Redesigning a minibinder against a phosphopantetheine binding protein

Let us begin with the surface that the binder covered. Our target was a phosphopantetheine binding protein from Rhodobacterales, and the site was a patch of phenylalanine, leucine and isoleucine side chains, largely on helices, bordered by acidic residues and a loop with exposed backbone. Every structure and outcome here was predicted by a model, and none was measured.

The target sequence was: MTDYSAQIIEAICEIDETRSPGSLGPQTRFEADLGFDSGSFIELFLILEETVEGFTLGSARLAPEDFSTIQALSDFIVRRMIELRVAA

The starting binder, of 91 residues, was: RKKKRKKKRRLNKSERQQLFFTALQALSQYREALEAGGDEEDIEEFEEYAEEIIEDYREQVDDDDDDDDVENAFDIIEDRFESYREEKRRR

Predicted structure:
Amino acid sequence: MTDYSAQIIEAICEIDETRSPGSLGPQTRFEADLGFDSGSFIELFLILEETVEGFTLGSARLAPEDFSTIQALSDFIVRRMIELRVAA
Amino acid sequence: RKKKRKKKRRLNKSERQQLFFTALQALSQYREALEAGGDEEDIEEFEEYAEEIIEDYREQVDDDDDDDDVENAFDIIEDRFESYREEKRRR
Repeated sequence: MTDYSAQIIEAICEIDETRSPGSLGPQTRFEADLGFDSGSFIELFLILEETVEGFTLGSARLAPEDFSTIQALSDFIVRRMIELRVAA
Repeated sequence: RKKKRKKKRRLNKSERQQLFFTALQALSQYREALEAGGDEEDIEEFEEYAEEIIEDYREQVDDDDDDDDVENAFDIIEDRFESYREEKRRR
């Protein structure tokens, strides 16, 4: 099953060293639970572009709901990876 | 007396996120062009677009008085843009 939650959790831990991977799950909310601000989200996407092979944000449509929880972002990356393969 | 530009208006959270994501997307498109190894003209177009978006973003946040988050986000974007420009030079 294609799922990017592990990569997202690893990136979160790089951004906020006080978080442990075991404290994070699919329903964890970036803003409400983790307190992410704009800089945190930017770092998150930059780390993911470096660590998820083939992933780029590019011109993808990104709505606030797509980065509400870890699962939502994982789902967005899945859709983006499919989109990138079709465009290639 | 209200001829002043909207630069004085304080950005709300949604507006700041939109600016940051637009800049991030421009930067990501520039990276895509670098990795694809396309024409130098195409790569330059993405670089110029990213530079324009980053400059527009800086202009819009300079008057934001509650700005630690904004300053940090801008620094991250600008540092990464410069990193990609360095990678372009090595190609």

The binder's first helix laid Phe20, Phe21 and Leu24 across the hydrophobic patch, while its Gln25, Ser28, Gln29 and Glu32 followed the target loop from Thr56 to Ala60. Its third helix contributed Asp69, Ile76, Ile77 and Arg80. At each step, a script made substitutions in the best design so far, which I will call the baseline. They were carried forward only if the variant ranked better.

Step 1. Introduced into the binder, Gln25Leu and Asp65Ser lowered the predicted affinity. Gln25 had rested against the target's Leu57 and hydrogen bonded to the backbone of Gly58 and Ala60. Leucine kept the packing, but its side chain could make neither bond. That probably explained the setback, even though the binder's Gln29 picked up a bond to Gly58. Position 65, in a binder loop, made no lasting contact with either side chain in place.

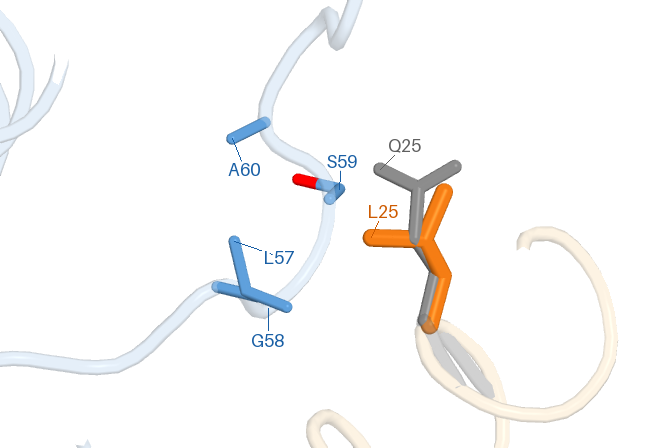
Gln25Leu beside target Leu57, Gly58, Ser59 and Ala60, with the old side chain gray, the new one orange and target residues blue. The close-ups each come from a single predicted structure, whose polar contacts are dashed; the text counts only contacts that most of the models share.

Step 2. Our model suggested that Asp69Val with Ile77Leu severely hindered recognition of the target. Asp69 had hydrogen bonded to the target's Ser38 and to the backbone of Ser38 and Gly39, while Ile77 had touched Ile42. Valine could not supply those bonds, a plausible cause. However, the variant could not be placed reliably on the target, and I could not separate the two substitutions.

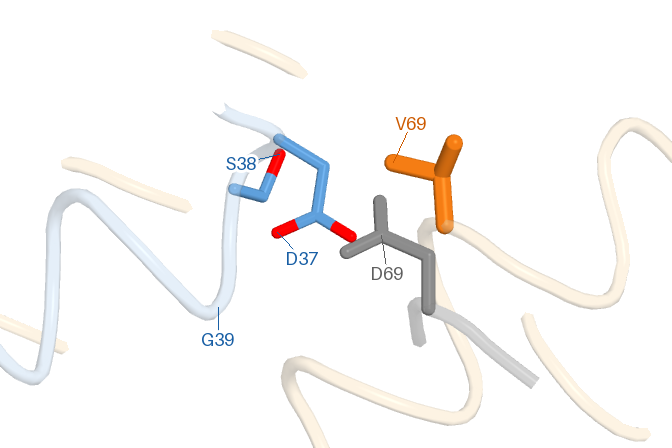
Asp69Val near target Asp37, Ser38 and Gly39.

Step 3. My guess, going by the prediction, was that Lys13Tyr with Glu32Tyr weakened binding. On the first helix, Lys13 had formed a salt bridge with the target's Glu31, and tyrosine there found no stable partner. Glu32 had bonded to the target's Thr56 and paired with the target's Arg80, whereas its replacement only grazed Thr56. A new bond from the binder's Ser28 to Thr56 apparently did not compensate for the combined change.

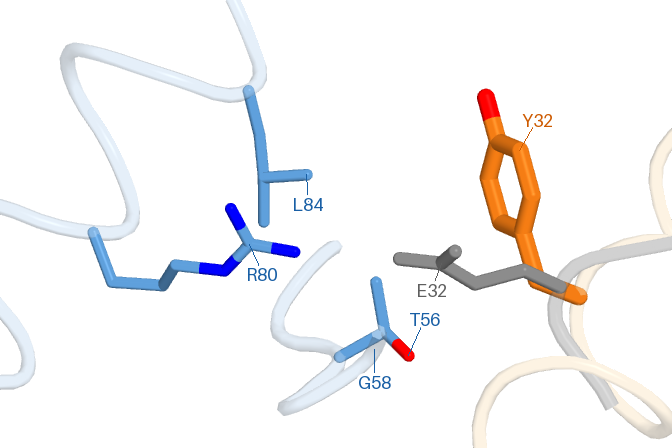
Glu32Tyr with target Thr56, Gly58, Arg80 and Leu84.

Step 4. For Gln17Glu with Glu32Arg, the predicted affinity was classed as badly compromised. Gln17, on the first helix, had hydrogen bonded to the target's Glu31, and Glu32 had paired with the target's Arg80. Each substitution would have brought like charges together. Repulsion remained an inference, though, because no trustworthy arrangement of the complex emerged.

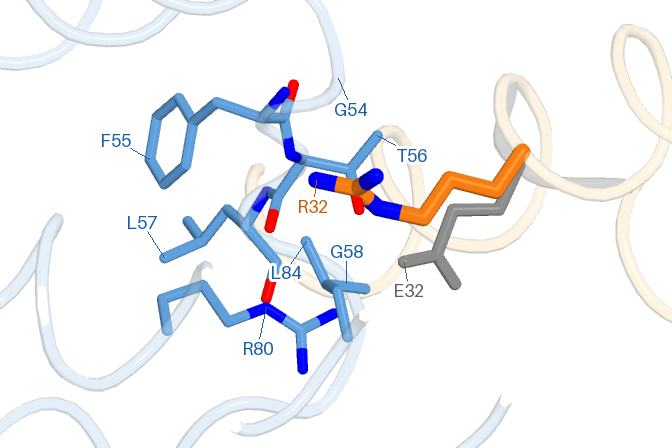
Glu32Arg, laid onto the baseline's pose, near target Thr56, Leu57, Gly58 and Arg80.

Step 5. When Gln25Leu and Glu32Ala were introduced, the modelled complex was weaker. Leucine again gave up the bonds to the target's loop backbone, and alanine lost touch with the target's Thr56 and Arg80. The binder's Ser28 and Gln29 gained bonds to the loop, while its Ile76 left the target's Glu43. The resemblance to step 1 cast suspicion on Gln25Leu.

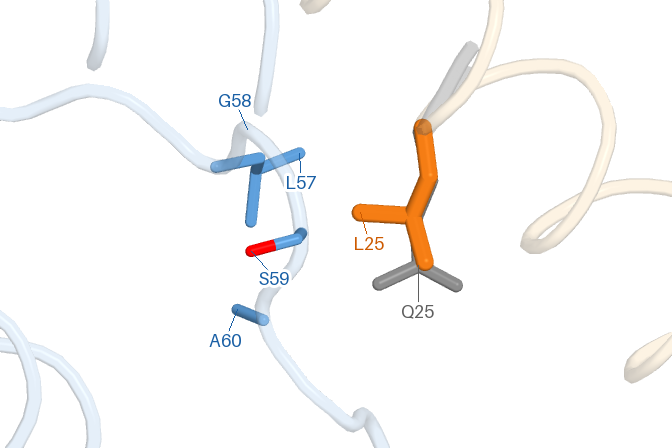
Gln25Leu alongside the target loop from Leu57 to Ala60.

Step 6. The change was Ser28Arg with Asp69Ser, and the binder's predicted hold became far looser. Little Ser28 had hydrogen bonded to the target's Glu49 and the backbone of Leu57 and Gly58, in a space probably too tight for arginine. Serine at 69 may have been too short to reproduce aspartate's bonds. The model offered no dependable structure for checking either idea.

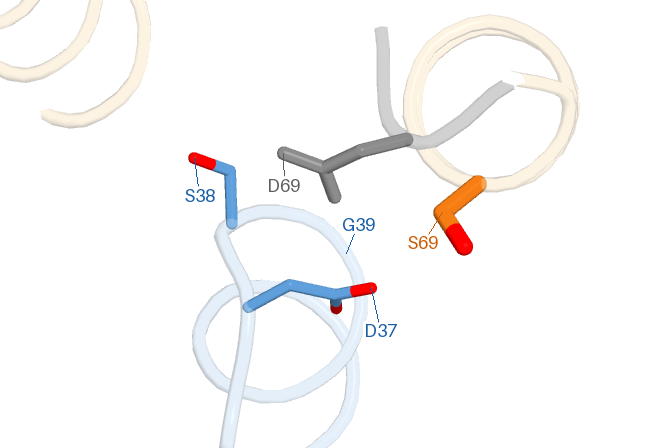
Asp69Ser, laid onto the baseline's pose, beside target Asp37, Ser38 and Gly39.

Step 7. Introduced into the binder, Phe21Val and Arg90Asn improved the predicted affinity, and this variant became the baseline. Phe21 had touched the target's Phe41, Phe45, Leu62 and Phe67, and valine kept only Leu62 and Phe67. But the binder's Phe20 now reached Phe67, and its Lys13 settled against Glu31, although its Gln25 lost the bond to Gly58. I inferred that the smaller side chain let its neighbours seat better. Position 90, at the end of the third helix, stayed clear of the target, though I could not exclude a contribution from it.

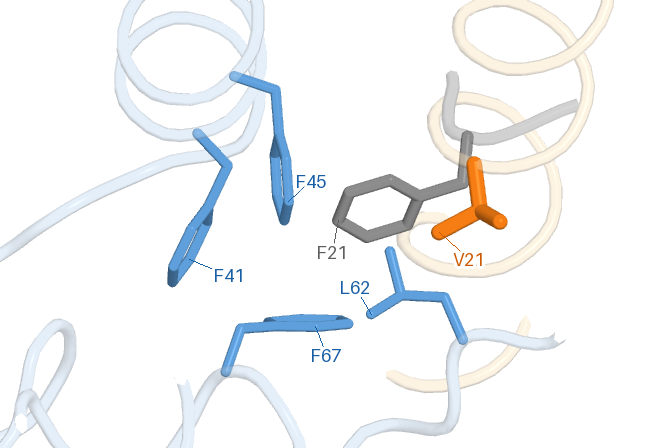
Phe21Val among target Phe41, Phe45, Leu62 and Phe67.

Step 8. Our model suggested that Val21Phe with Glu87Ala hindered recognition. Phenylalanine recovered its old contacts, but the binder's Phe20 came away from the target's Phe41 and Phe67, and its Lys13 stopped leaning on Glu31. A salt bridge did appear between binder Arg31 and target Glu49. Since position 87, on the third helix, never engaged the target, the likeliest reading was that bulk at 21 came at Phe20's expense.

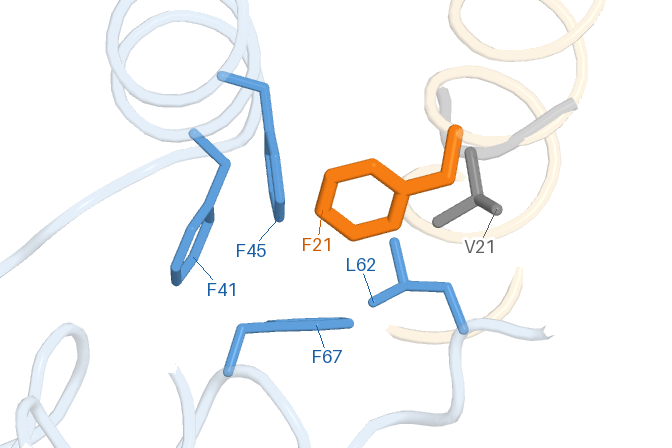
Val21Phe facing target Phe41, Phe45, Leu62 and Phe67.

Step 9. My guess from the computation was that Glu32Ala with Asp65Ser strengthened binding, and both joined the baseline. Alanine gave up the contacts with the target's Thr56 and Arg80, position 65 remained away from the interface, and nothing new formed, so the contacts did not explain the gain. Notice that each substitution had earlier fared poorly alongside Gln25Leu. That added to the case against the leucine, although the baseline had changed since then.

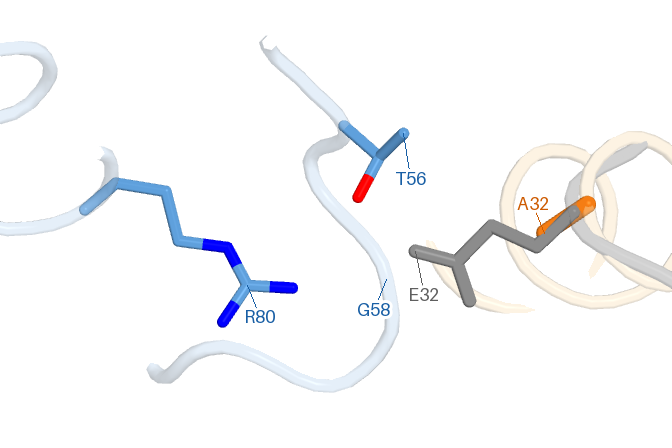
Glu32Ala with target Thr56, Gly58 and Arg80.

Step 10. With Asp69Gln and Ile76Gln, the computed affinity was severely compromised. Gln69 removed a negative charge beside the target's Asp37 but lost the hydrogen bonds to Ser38. Ile76 had lain against the target's Gly39, Ile42 and Glu43, whereas the polar Gln76 merely brushed Glu43. The third helix gained some packing elsewhere, but the first lost its Lys13 salt bridge and some contact with the target's Phe67, suggesting that the whole binder had shifted.

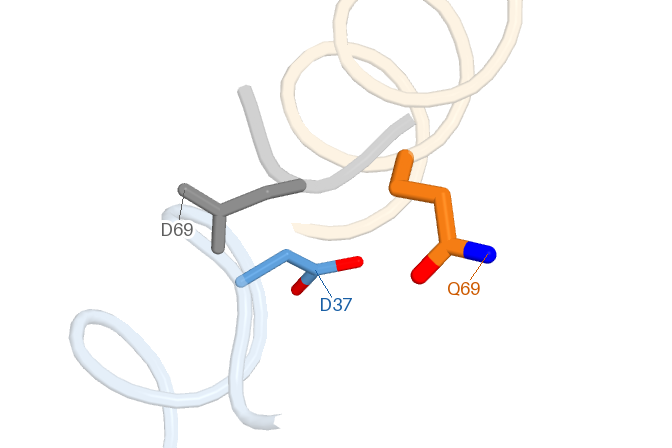
Asp69Gln beside target Asp37, with the old binder laid onto the new pose.

Step 11. When Gln25Leu and Asp69Val were introduced, the complex was predicted to be far weaker. In this baseline, Gln25 bonded to the backbone of the target's Ala60, and Asp69 to both the backbone and side chain of Ser38. No reliable placement was found for the variant, but hydrocarbon side chains would presumably have removed a polar anchor from each contacting helix.

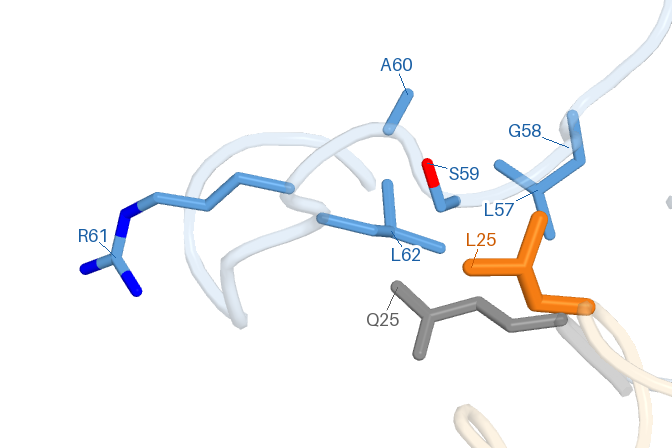
Gln25Leu, laid onto the baseline's pose, along target residues Leu57 to Leu62.

Step 12. The change was Lys7Asn with Gln60Val, and the expected hold on the target was about the same. Position 7 lay in a binder loop and position 60 on the second helix. Neither engaged the target before or after, which fitted the result, and the baseline stayed as it was.

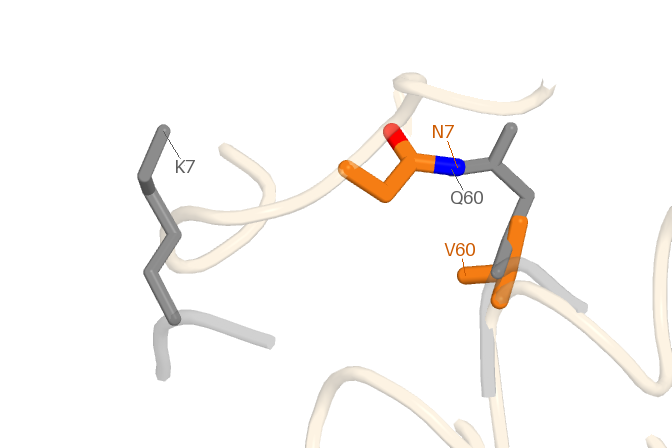
Lys7Asn and Gln60Val, with the old binder laid onto the new pose and no target residue near enough to draw.

Step 13. Introduced together, Gln17Arg and Val21Phe sharply reduced the predicted affinity. By now Gln17 rested on the target's Phe67, and arginine kept that contact while adding a salt bridge to Glu31. Phe21 again spread over the hydrophobic patch, but the binder's Phe20 lost Phe41 and Phe67, and its Ile76 lost Ile42. Both substituted residues gained partners, apparently at a greater cost elsewhere.

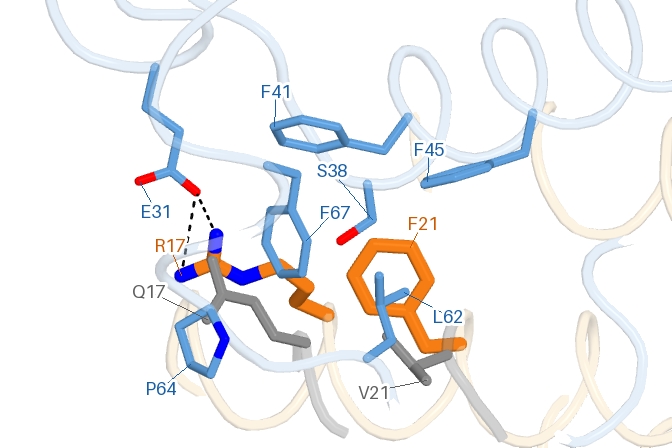
Val21Phe and Gln17Arg with target residues including Glu31, Phe41, Phe45, Leu62 and Phe67.

Step 14. Our model suggested that Gln17Arg with Tyr57Asn greatly hindered recognition. Arginine again paired with the target's Glu31, but the binder's Phe20 and Val21 both lost Phe67, and contacts along the target loop were rearranged. Tyr57, on the second helix, had only skimmed the target's Ile42, and asparagine made no lasting contact. The long arginine may have disturbed the packing around Phe67, or losing tyrosine may have unsettled the binder's own fold.

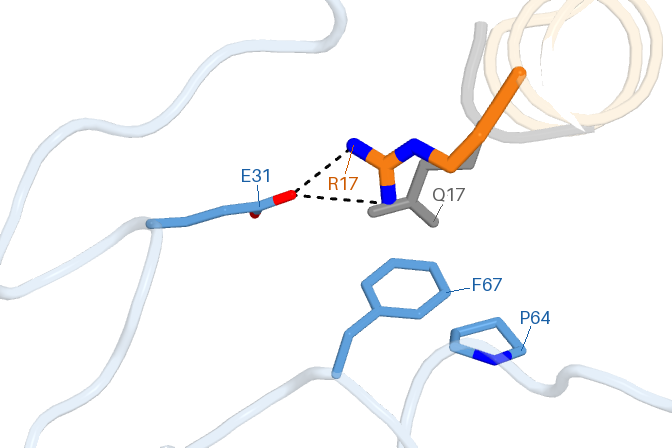
Gln17Arg near target Glu31, Pro64 and Phe67.

Step 15. My guess, following the model, was that Arg10Pro with Phe20Ile weakened binding. Isoleucine still met the target's Ser38 and Ile42 but missed Phe41 and Phe67. The binder's Gln17 also lost Phe67, and its Leu24 lost Leu46. An aromatic ring probably spanned this patch better, although proline at loop position 10, away from the target, could have altered the binder's backbone.

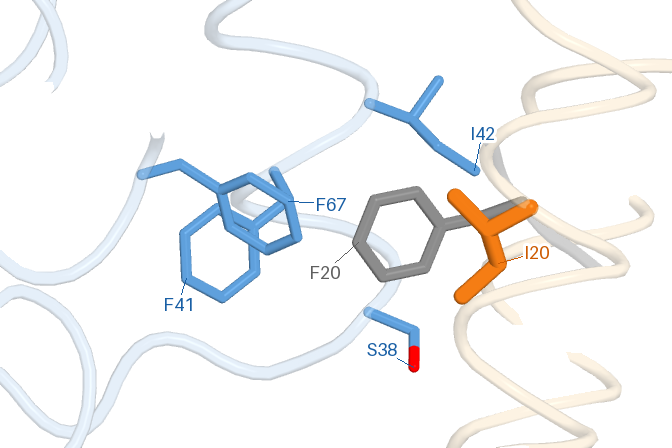
Phe20Ile against target Ser38, Phe41, Ile42 and Phe67.

Step 16. For Val21Phe with Gln25Leu, the modelled affinity was heavily compromised. Once more, phenylalanine at 21 gained contacts while the binder's Phe20 left the target's Phe41 and Phe67, and its Ile76 left Ile42. Leucine at 25 also forfeited the bond to the target's Ala60 backbone. The costs seemed to add up, despite new bonds from the binder's Ser28 and Gln29 to the loop.

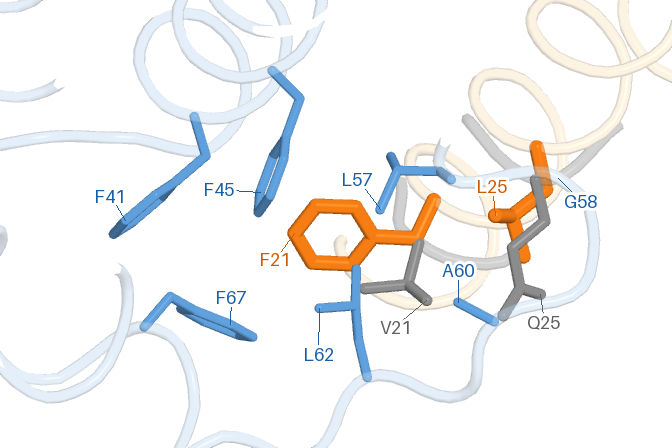
Val21Phe and Gln25Leu with target residues including Phe41, Phe45, Leu57, Ala60 and Phe67.

Step 17. When Lys13Met and Tyr84Phe were introduced, the predicted complex was much weaker. Methionine lay against the target's Glu31 but had no charge to preserve lysine's salt bridge, and that loss was the most evident explanation. Position 84, on the third helix, had no regular partner on the target in either form, so any effect of removing its hydroxyl was probably indirect.

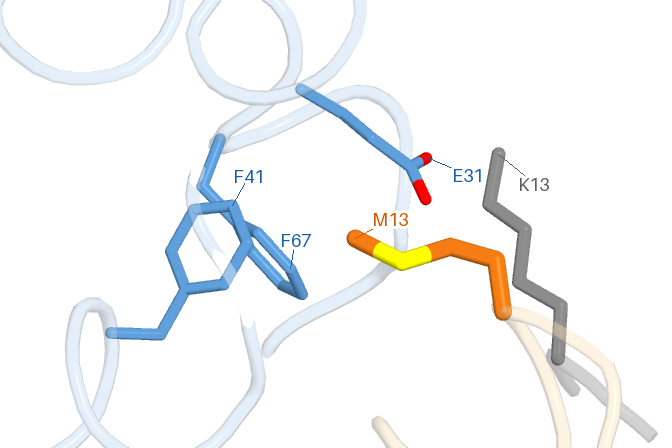
Lys13Met with target Glu31, Phe41 and Phe67.

The best design overall came from step 9. It carried Phe21Val, Glu32Ala, Asp65Ser and Arg90Asn, and the predictions ranked it far above the start.

Its sequence was: RKKKRKKKRRLNKSERQQLFVTALQALSQYRAALEAGGDEEDIEEFEEYAEEIIEDYREQVDDDSDDDDVENAFDIIEDRFESYREEKRNR

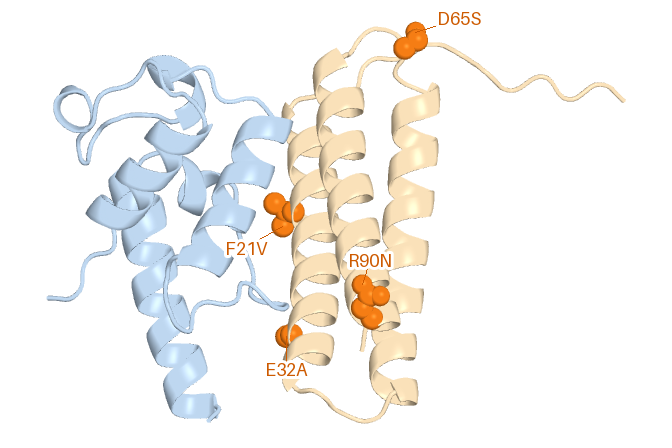
The final complex, with the target pale blue, the binder pale orange and side chains that differ from the start as orange spheres.

So what did this target want? Substitutions always came in pairs, so the lessons for single positions were inferences. At the centre, the predictions favored an aromatic ring at binder position 20, reaching the target's Phe41 and Phe67, beside a small hydrophobic residue such as valine at 21. The binder's Leu24, Ile76 and Ile77 completed the packing around the target's Ile42.

Around that centre, they favored well-placed polar groups on the binder: a positive charge at 13 for the target's Glu31, glutamine at 25 and a small serine at 28 for the loop backbone, and aspartate at 69 for Ser38, despite the nearby Asp37. The binder's Arg80 paired with the target's Glu50 but was never varied, while the salt bridge from position 32 appeared dispensable.

The predictions argued against hydrophobic replacements for those polar anchors, against a charge of either sign at 17, and against bulk at 21 or 28. Above all, they argued against giving one side chain extra contacts at the cost of its neighbours' fit.